Side-chain swaps in a minibinder against an IstB-like ATP-binding domain

The binder covered a largely hydrophobic helical face of the target, an IstB-like ATP-binding domain-containing protein from Anaerolineae, together with the exposed edge of the adjoining β-sheet. All structures and effects on binding were computed, and none was measured.

Target sequence: MLELSQCSWIDKALNMIISGATGTGKSFLACAFGTAACRMGYSVHYLHTARFLFTLEHARQDGSYLNFLRSISKSDVLILDDWMRDPIQPSSAQDLLEVFDDRFGNSATIIASQVPISDWHSRFPDPTLADAILDRTVHNAYRLSLLGDSQRKIRGFRSISHT

Starting binder, 92 residues: MKKKKFIIFDEEIDKGNKKIFKAAKLFNEEDPGENMSIEELEEEIEKLAEKSPQAADLFEQAKKIYEEFGDEETYRGLLQYMLPYFESEEEQ

Predicted structure:
Amino acid sequence: MLELSQCSWIDKALNMIISGATGTGKSFLACAFGTAACRMGYSVHYLHTARFLFTLEHARQDGSYLNFLRSISKSDVLILDDWMRDPIQPSSAQDLLEVFDDRFGNSATIIASQVPISDWHSRFPDPTLADAILDRTVHNAYRLSLLGDSQRKIRGFRSISHT
Amino acid sequence: MKKKKFIIFDEEIDKGNKKIFKAAKLFNEEDPGENMSIEELEEEIEKLAEKSPQAADLFEQAKKIYEEFGDEETYRGLLQYMLPYFESEEEQ
Repeated sequence: MLELSQCSWIDKALNMIISGATGTGKSFLACAFGTAACRMGYSVHYLHTARFLFTLEHARQDGSYLNFLRSISKSDVLILDDWMRDPIQPSSAQDLLEVFDDRFGNSATIIASQVPISDWHSRFPDPTLADAILDRTVHNAYRLSLLGDSQRKIRGFRSISHT
Repeated sequence: MKKKKFIIFDEEIDKGNKKIFKAAKLFNEEDPGENMSIEELEEEIEKLAEKSPQAADLFEQAKKIYEEFGDEETYRGLLQYMLPYFESEEEQ
């Protein structure tokens, strides 16, 4: 069971992974966690993953992407919605690794995805990058599986499978 | 300690989440339910759940999260967020 004496999941830099089919309330729950964090005095940024990655590729062309990456890495809570909807381009995988490496152990990230965690590895362009990113996102993450999945029941708190 | 603002990057691109973002942005300006006990929040959410299968499902999820985490502040925040989200639906 997660220990939260005076510290919230945010102070422990615990990542959260919210899984479930489209329309099961993933974005709602992610934003509810984010709003709760704001009430407690934490900074929160919400990003659509596909749009974020598209923006990064364009920012790389004009040289502003390092400042952008630092900005989102400093957020106490980062919400990445619609995670793994599309396969990840190689340059995007590198950028994500830098973000997650900076945040690992320091800041909490909420990841909402309709794609099961077991399918994430294959959506990266390179298995070594996939391993590195998943080690920093799924390791020690609190997993929430929302109702509305066909035959699945809630799988709330579970230890992370190391990949 | 001062409440921080919820920052949404490029929110216009996600038309399917307009209502979710509207509720989150309301909390940047207000704090609906801040003076209510958790019991009072649960009572109000129960009324919403009677009218909305979606509210009922999300309320059940919030309770299961609380049972697993034991984090009262997070649970309170989830319940408070549900208030403006579902109550704004009965508005025109």

Swaps were made only in the binder, and each design was built on and compared with the incumbent, the best design up to that point.

Asp14Glu with Tyr85His was predicted to weaken binding. The pose shifted, and Glu14 lost the hydrogen bond and packing that Asp14 had made with target His48, perhaps because its carboxylate lay further out. His85 still touched target Phe28.

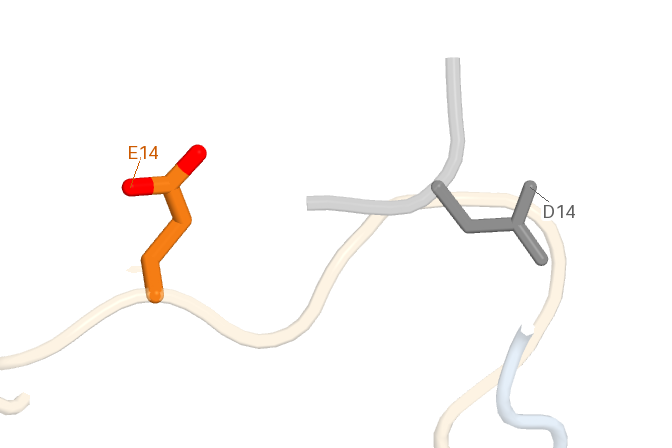
Asp14Glu, with the old binder overlaid on the new pose and no target residue near enough to draw (in close-ups, old side chains are gray, new ones orange and target residues blue). These views use one predicted model apiece and draw its polar contacts as dashes; the text goes by what most predictions agree on, which may be fewer bonds.

Lys3Ala with Asp14Gly was predicted to be deleterious. Ala3 kept the contact with target Arg39, whereas Gly14 made no steady contact. Both replacements of Asp14 had thus released target His48, suggesting that this interaction was useful.

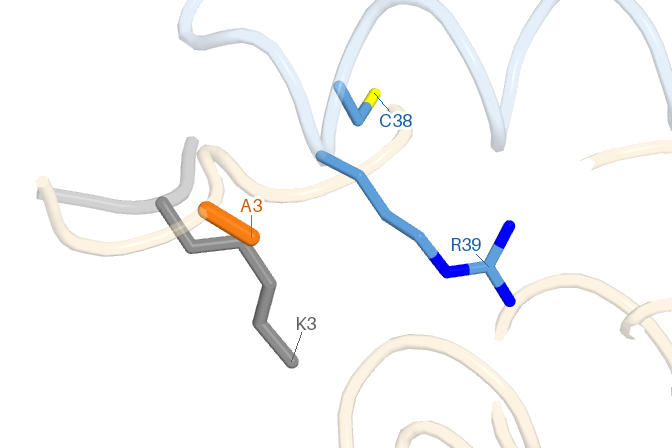
Lys3Ala beside target Cys38 and Arg39.

Combining Lys4Phe, Ile20Leu and Thr74Ala was predicted to weaken binding. Leu20 preserved the packing on target Ser27, Phe28 and Cys31. In a shifted pose, however, Phe4 lost the backbone hydrogen bond to target Cys38, and Ala74 lacked the hydroxyl that had probably bonded to target Trp9.

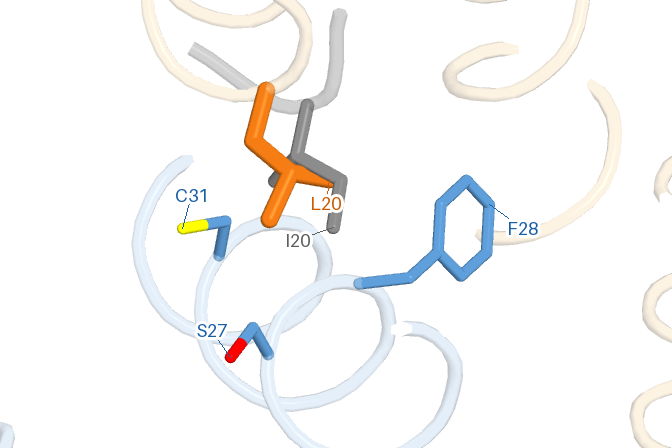
Ile20Leu beside target Ser27, Phe28 and Cys31.

A design carrying Ile7Leu, Phe27Pro and Asp57Lys was predicted to be deleterious. The pose moved, and Leu7 lost the backbone hydrogen bonds to target Val44 and Tyr46. Pro27 and Lys57 gave up contacts with target Thr35 and Leu147, respectively. Leucine favors strands less than isoleucine does, and proline disrupts helices, so either could have contributed.

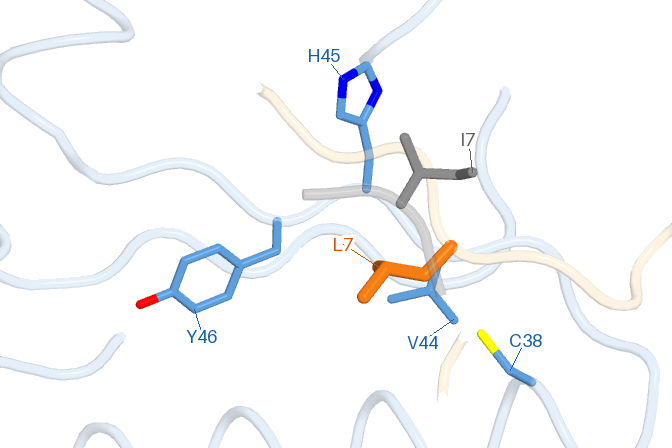
Ile7Leu beside target Val44, His45 and Tyr46.

Together, Asp10Tyr, Leu58Ser and Lys64His were predicted to weaken binding greatly. No reliable pose emerged, leaving the cause uncertain. In the incumbent, Asp10 formed a salt bridge with target Arg51, which tyrosine could not replace, while Leu58 rested on target Phe28 and Lys64 only grazed target Ile154.

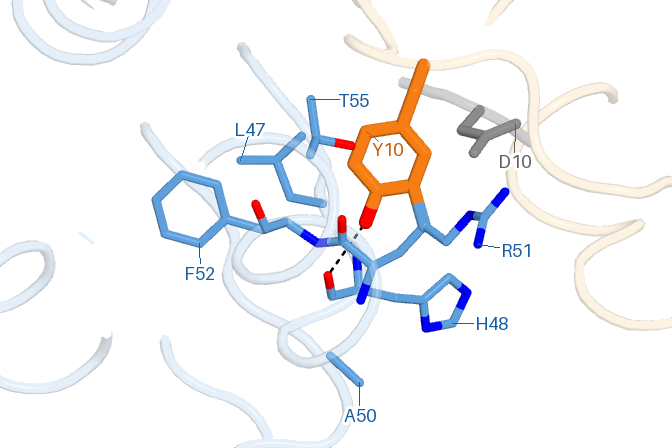
Asp10Tyr near target His48, Arg51 and Phe52.

Phe6Leu, Asn28Leu and Asp57Gln were jointly predicted to strengthen binding, and this design became the incumbent. Asn28 had made no steady contact, but Leu28 packed against target Thr35, Cys38 and Arg39, plausibly adding nonpolar cover to that helix. Leu6 kept only target Cys38 and Val44 from the broader footprint of Phe6, and Gln57 stayed on target Leu147. The individual contributions were not separable.

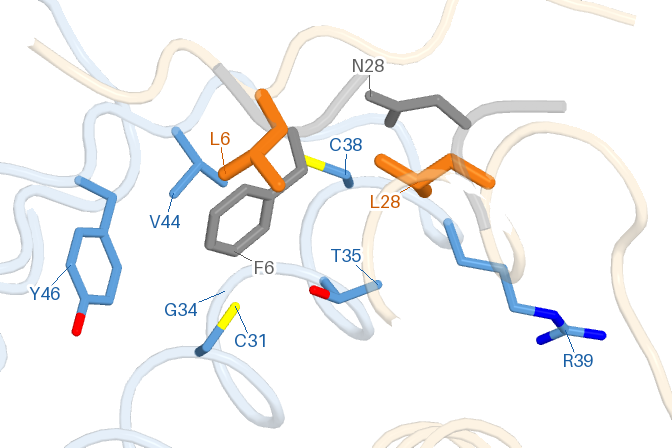
Phe6Leu and Asn28Leu around target Thr35, Cys38, Arg39 and Val44.

Lys4Gly with Ile65Ala was predicted to be neutral, and the incumbent stood. Gly4 formed a backbone hydrogen bond with target Cys38, which Lys4 by then scarcely touched. The smaller Ala65 retained target Phe33 and Leu144 but no longer reached Leu29. A gain and a loss may have cancelled.

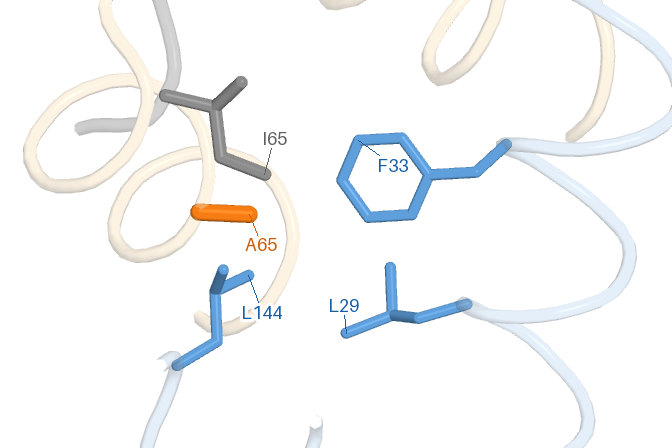
Ile65Ala beside target Leu29, Phe33 and Leu144.

Phe9Leu with Asp71Asn was predicted to weaken binding. Leu9 kept the backbone bond to target Tyr46 and the packing on Leu47, Phe52 and Phe68, but missed Thr55, suggesting that it filled this hydrophobic site less well. Position 71 was peripheral with either residue. Binder Thr74 also lost its hydrogen bond to target Trp9.

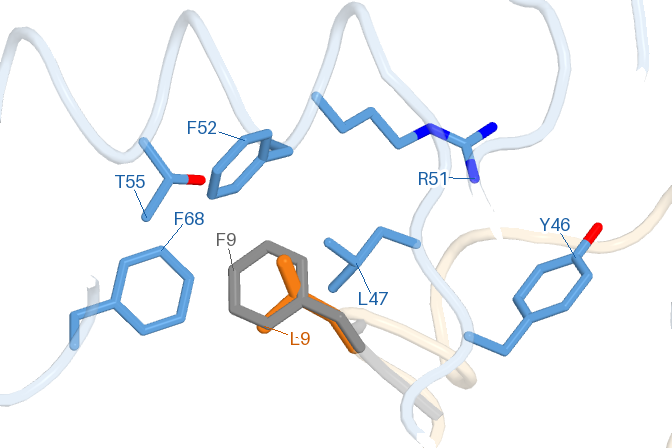
Phe9Leu among target Leu47, Phe52, Thr55 and Phe68.

The pairing of Ile8Val and Phe9Asp was predicted to be deleterious. Val8 still lay on target Tyr46, but Asp9 kept none of the contacts of Phe9. A short, charged side chain was probably a poor match for the target's aromatic site.

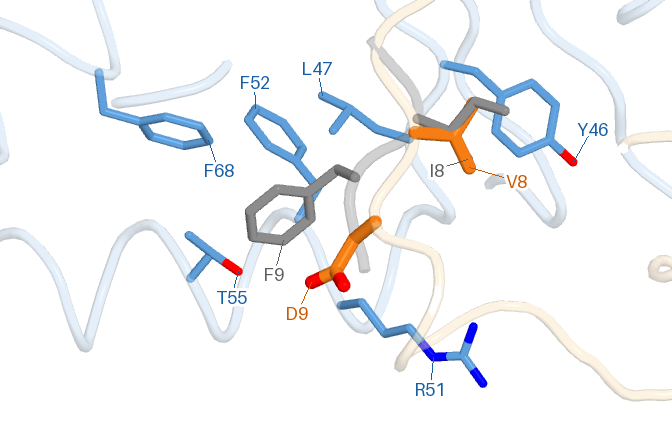
Phe9Asp and Ile8Val near target Tyr46, Phe52 and Phe68.

Leu6Arg with Glu72Arg was predicted to weaken binding. Arg6 merely brushed target Cys38 and Val44, where Leu6 had packed, and position 72 made no steady contact before or after. Binder Ile7 lost its backbone bonds while Ile8 took over the one to target Tyr46, suggesting that the strand slipped rather than bury a charge.

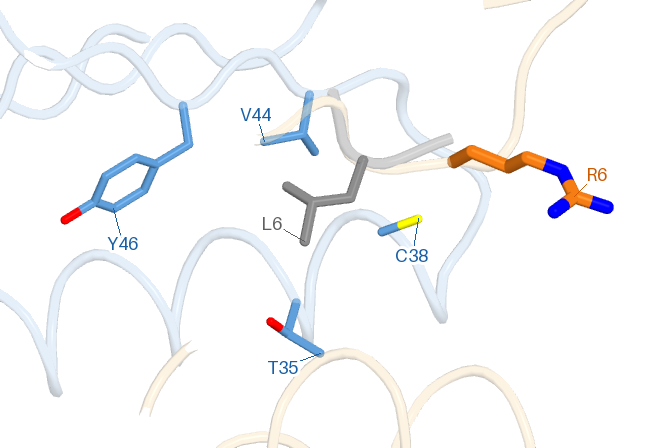
Leu6Arg near target Cys38, Val44 and Tyr46.

Lys4Gly with Phe27Ile was predicted to be beneficial, and both swaps were carried forward. Gly4 again made the backbone bond to target Cys38, possibly helped by its flexibility. Ile27 touched target Thr35 and Arg39 just as Phe27 had, so the contacts did not reveal what it contributed.

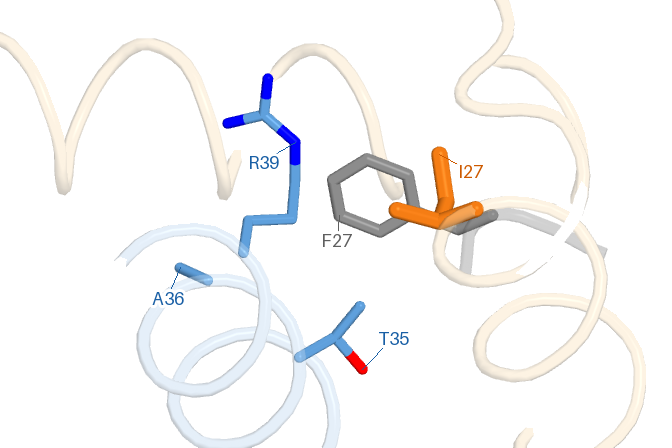
Phe27Ile beside target Thr35, Ala36 and Arg39.

Introducing Phe21Arg and Gln61Leu was predicted to weaken binding severely. Arg21 abandoned the packing of Phe21 on target Tyr46, and Leu61 only skimmed target Leu146, on which Gln61 had rested. Binder Asn17 also lost its hydrogen bond to target Tyr46. Replacing a ring with a charge may have unsettled this nonpolar patch.

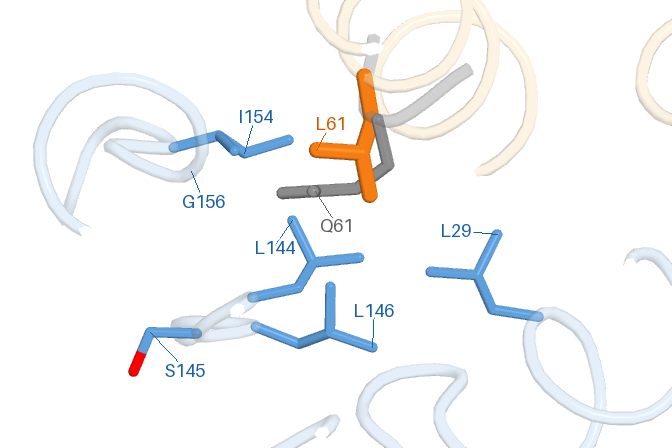
Gln61Leu near target Leu29, Leu144 and Leu146.

Leu28Phe with Gly77Asn was predicted to be strongly deleterious. Phe28 kept target Cys38 but lost Thr35, and Asn77 pressed on target Ala36, which Gly77 had hardly touched. The pose shifted and binder Ala24 also left target Thr35, consistent with crowding by one or both larger side chains.

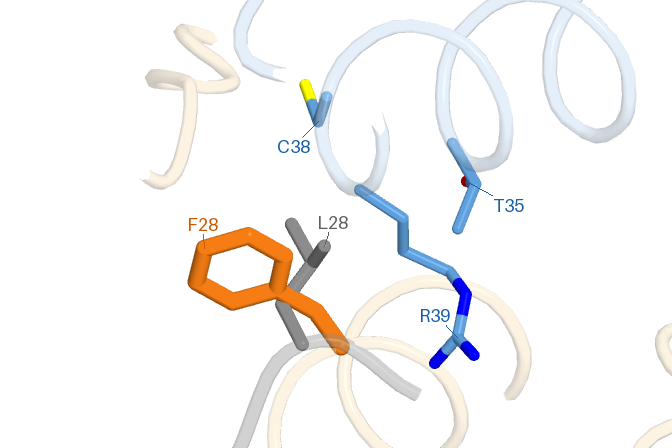
Leu28Phe beside target Thr35, Cys38 and Arg39.

Ala24Gly with Arg76Trp was predicted to weaken binding greatly. Trp76 gained packing on target Arg39, which Arg76 had only grazed, but Gly24 lost the contact with target Thr35. Removing the methyl group may have left a gap and loosened the helix, since binder Ile20 also lost target Ser27.

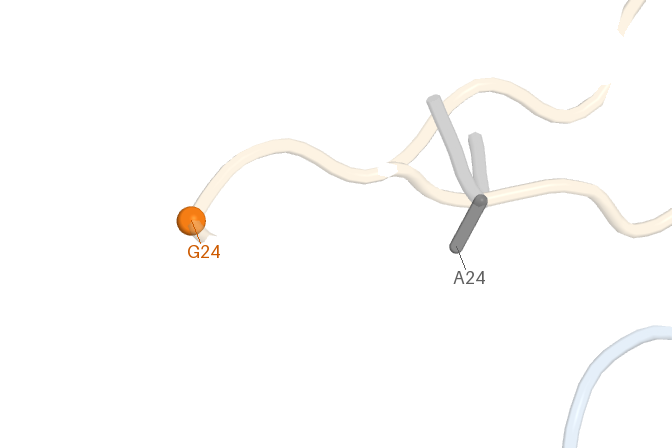
Ala24Gly, with the old binder overlaid on the new pose and no target residue near enough to draw.

Leu58Ser with Phe69Leu was predicted to strengthen binding, giving a new incumbent. Ser58 remained against target Phe28, while Leu69 kept target Tyr142 but gave up Leu14 and Met16. Elsewhere, binder Phe9 gained a backbone bond to target His48, and Phe21 and Ile65 gained packing on target Cys31 and Leu29, respectively. The smaller residues may have let the binder settle more closely. Leu58Ser alone was therefore unlikely to explain the earlier loss of a reliable pose.

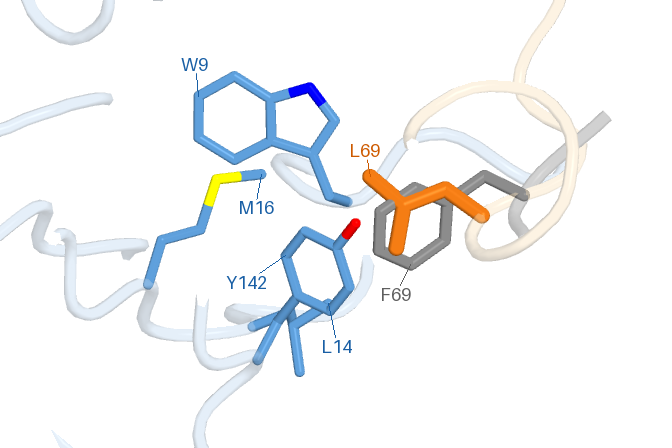
Phe69Leu near target Leu14, Met16 and Tyr142.

Leu28Val with Tyr85Ile was predicted to be strongly deleterious. Like Phe28 before it, Val28 held target Cys38 but lost Thr35, as did binder Ala24, suggesting that the shape of leucine suited this site. Ile85 still touched target Phe28, although without an aromatic ring.

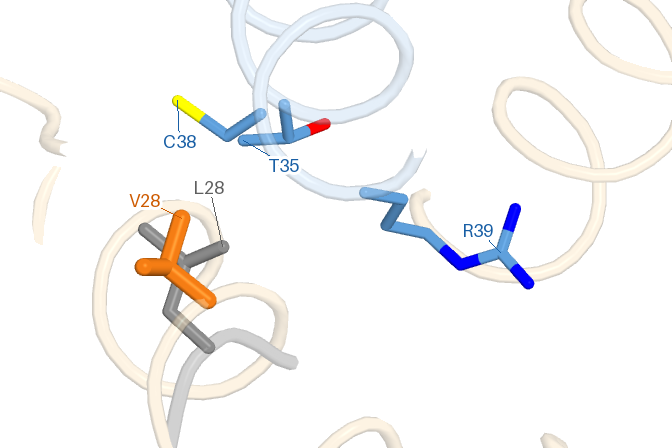
Leu28Val beside target Thr35, Cys38 and Arg39.

The swaps Leu6Ala and Ile65Phe were predicted to weaken binding. Phe65 reached target Trp9, Met16 and Tyr142 and kept Phe33, but left Leu29 and Leu144. Ala6 lost its packing on target Cys38 and Val44, and binder Ile7 moved onto them, while Gly4 and Lys5 lost their backbone bonds. The strand apparently rearranged to fill the vacated space.

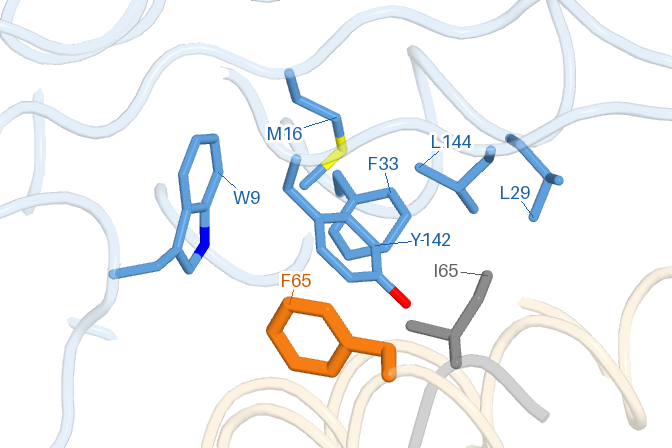
Ile65Phe among target Trp9, Met16, Phe33 and Tyr142.

Gly77Gln with Gln80Ala was predicted to weaken binding sharply. Ala80 could not keep the hydrogen bond of Gln80 to target Arg39. Gln77 packed on target Ala36 and Arg39, while binder Ala24 lost target Thr35. As with Asn77, a side chain here may have pushed the helices apart.

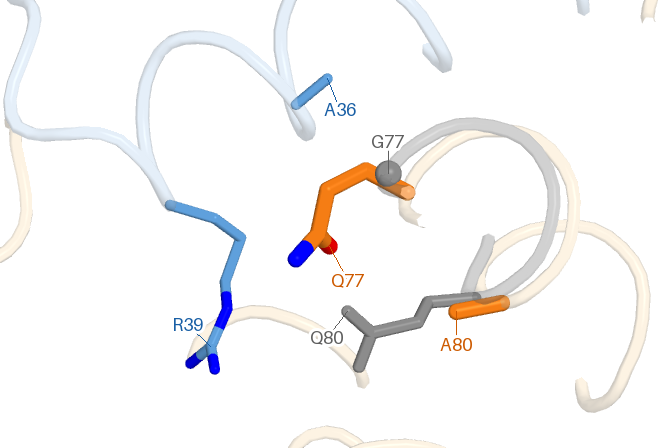
Gly77Gln and Gln80Ala beside target Ala36 and Arg39.

The best design overall carried Lys4Gly, Phe6Leu, Phe27Ile, Asn28Leu, Asp57Gln, Leu58Ser and Phe69Leu. It had a confidently modelled interface and was predicted to bind far more strongly than the starting design.

Final binder: MKKGKLIIFDEEIDKGNKKIFKAAKLILEEDPGENMSIEELEEEIEKLAEKSPQAAQSFEQAKKIYEELGDEETYRGLLQYMLPYFESEEEQ

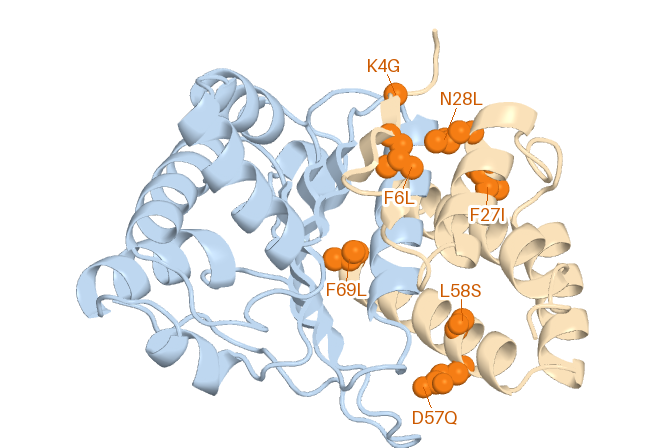
The final complex, with the target pale blue, the binder pale orange and side chains that differ from the start as orange spheres.

Because swaps were always combined, preferences at single positions remained inferences. At the sheet edge, the predictions favored a binder strand bonded to target Val44, Tyr46 and His48, with glycine at binder position 4, leucine at 6, isoleucine at 7 and phenylalanine at 9, the last lying against target Phe52, Thr55 and Phe68. Along target Thr35 to Arg39, they favored close, moderately sized nonpolar packing from binder Ala24, Ile27 and Leu28, no side chain at 77, and a polar partner for Arg39 such as binder Gln80. Binder Ile20, Phe21, Ile65, Leu78, Tyr81 and Tyr85 covered the hydrophobic surface around target Phe28, Cys31, Phe33 and Tyr46, and smaller residues were favored at binder positions 58 and 69 when introduced together.

The predictions disfavored designs that placed a charge at binder position 6, 9 or 21, changed the shape of Leu28, enlarged Gly77, put proline or glycine into the helix facing target Thr35, or removed the polar contacts of Asp10, Asp14 or Thr74. Every strongly deleterious design with a usable pose had lost the contact between binder Ala24 and target Thr35.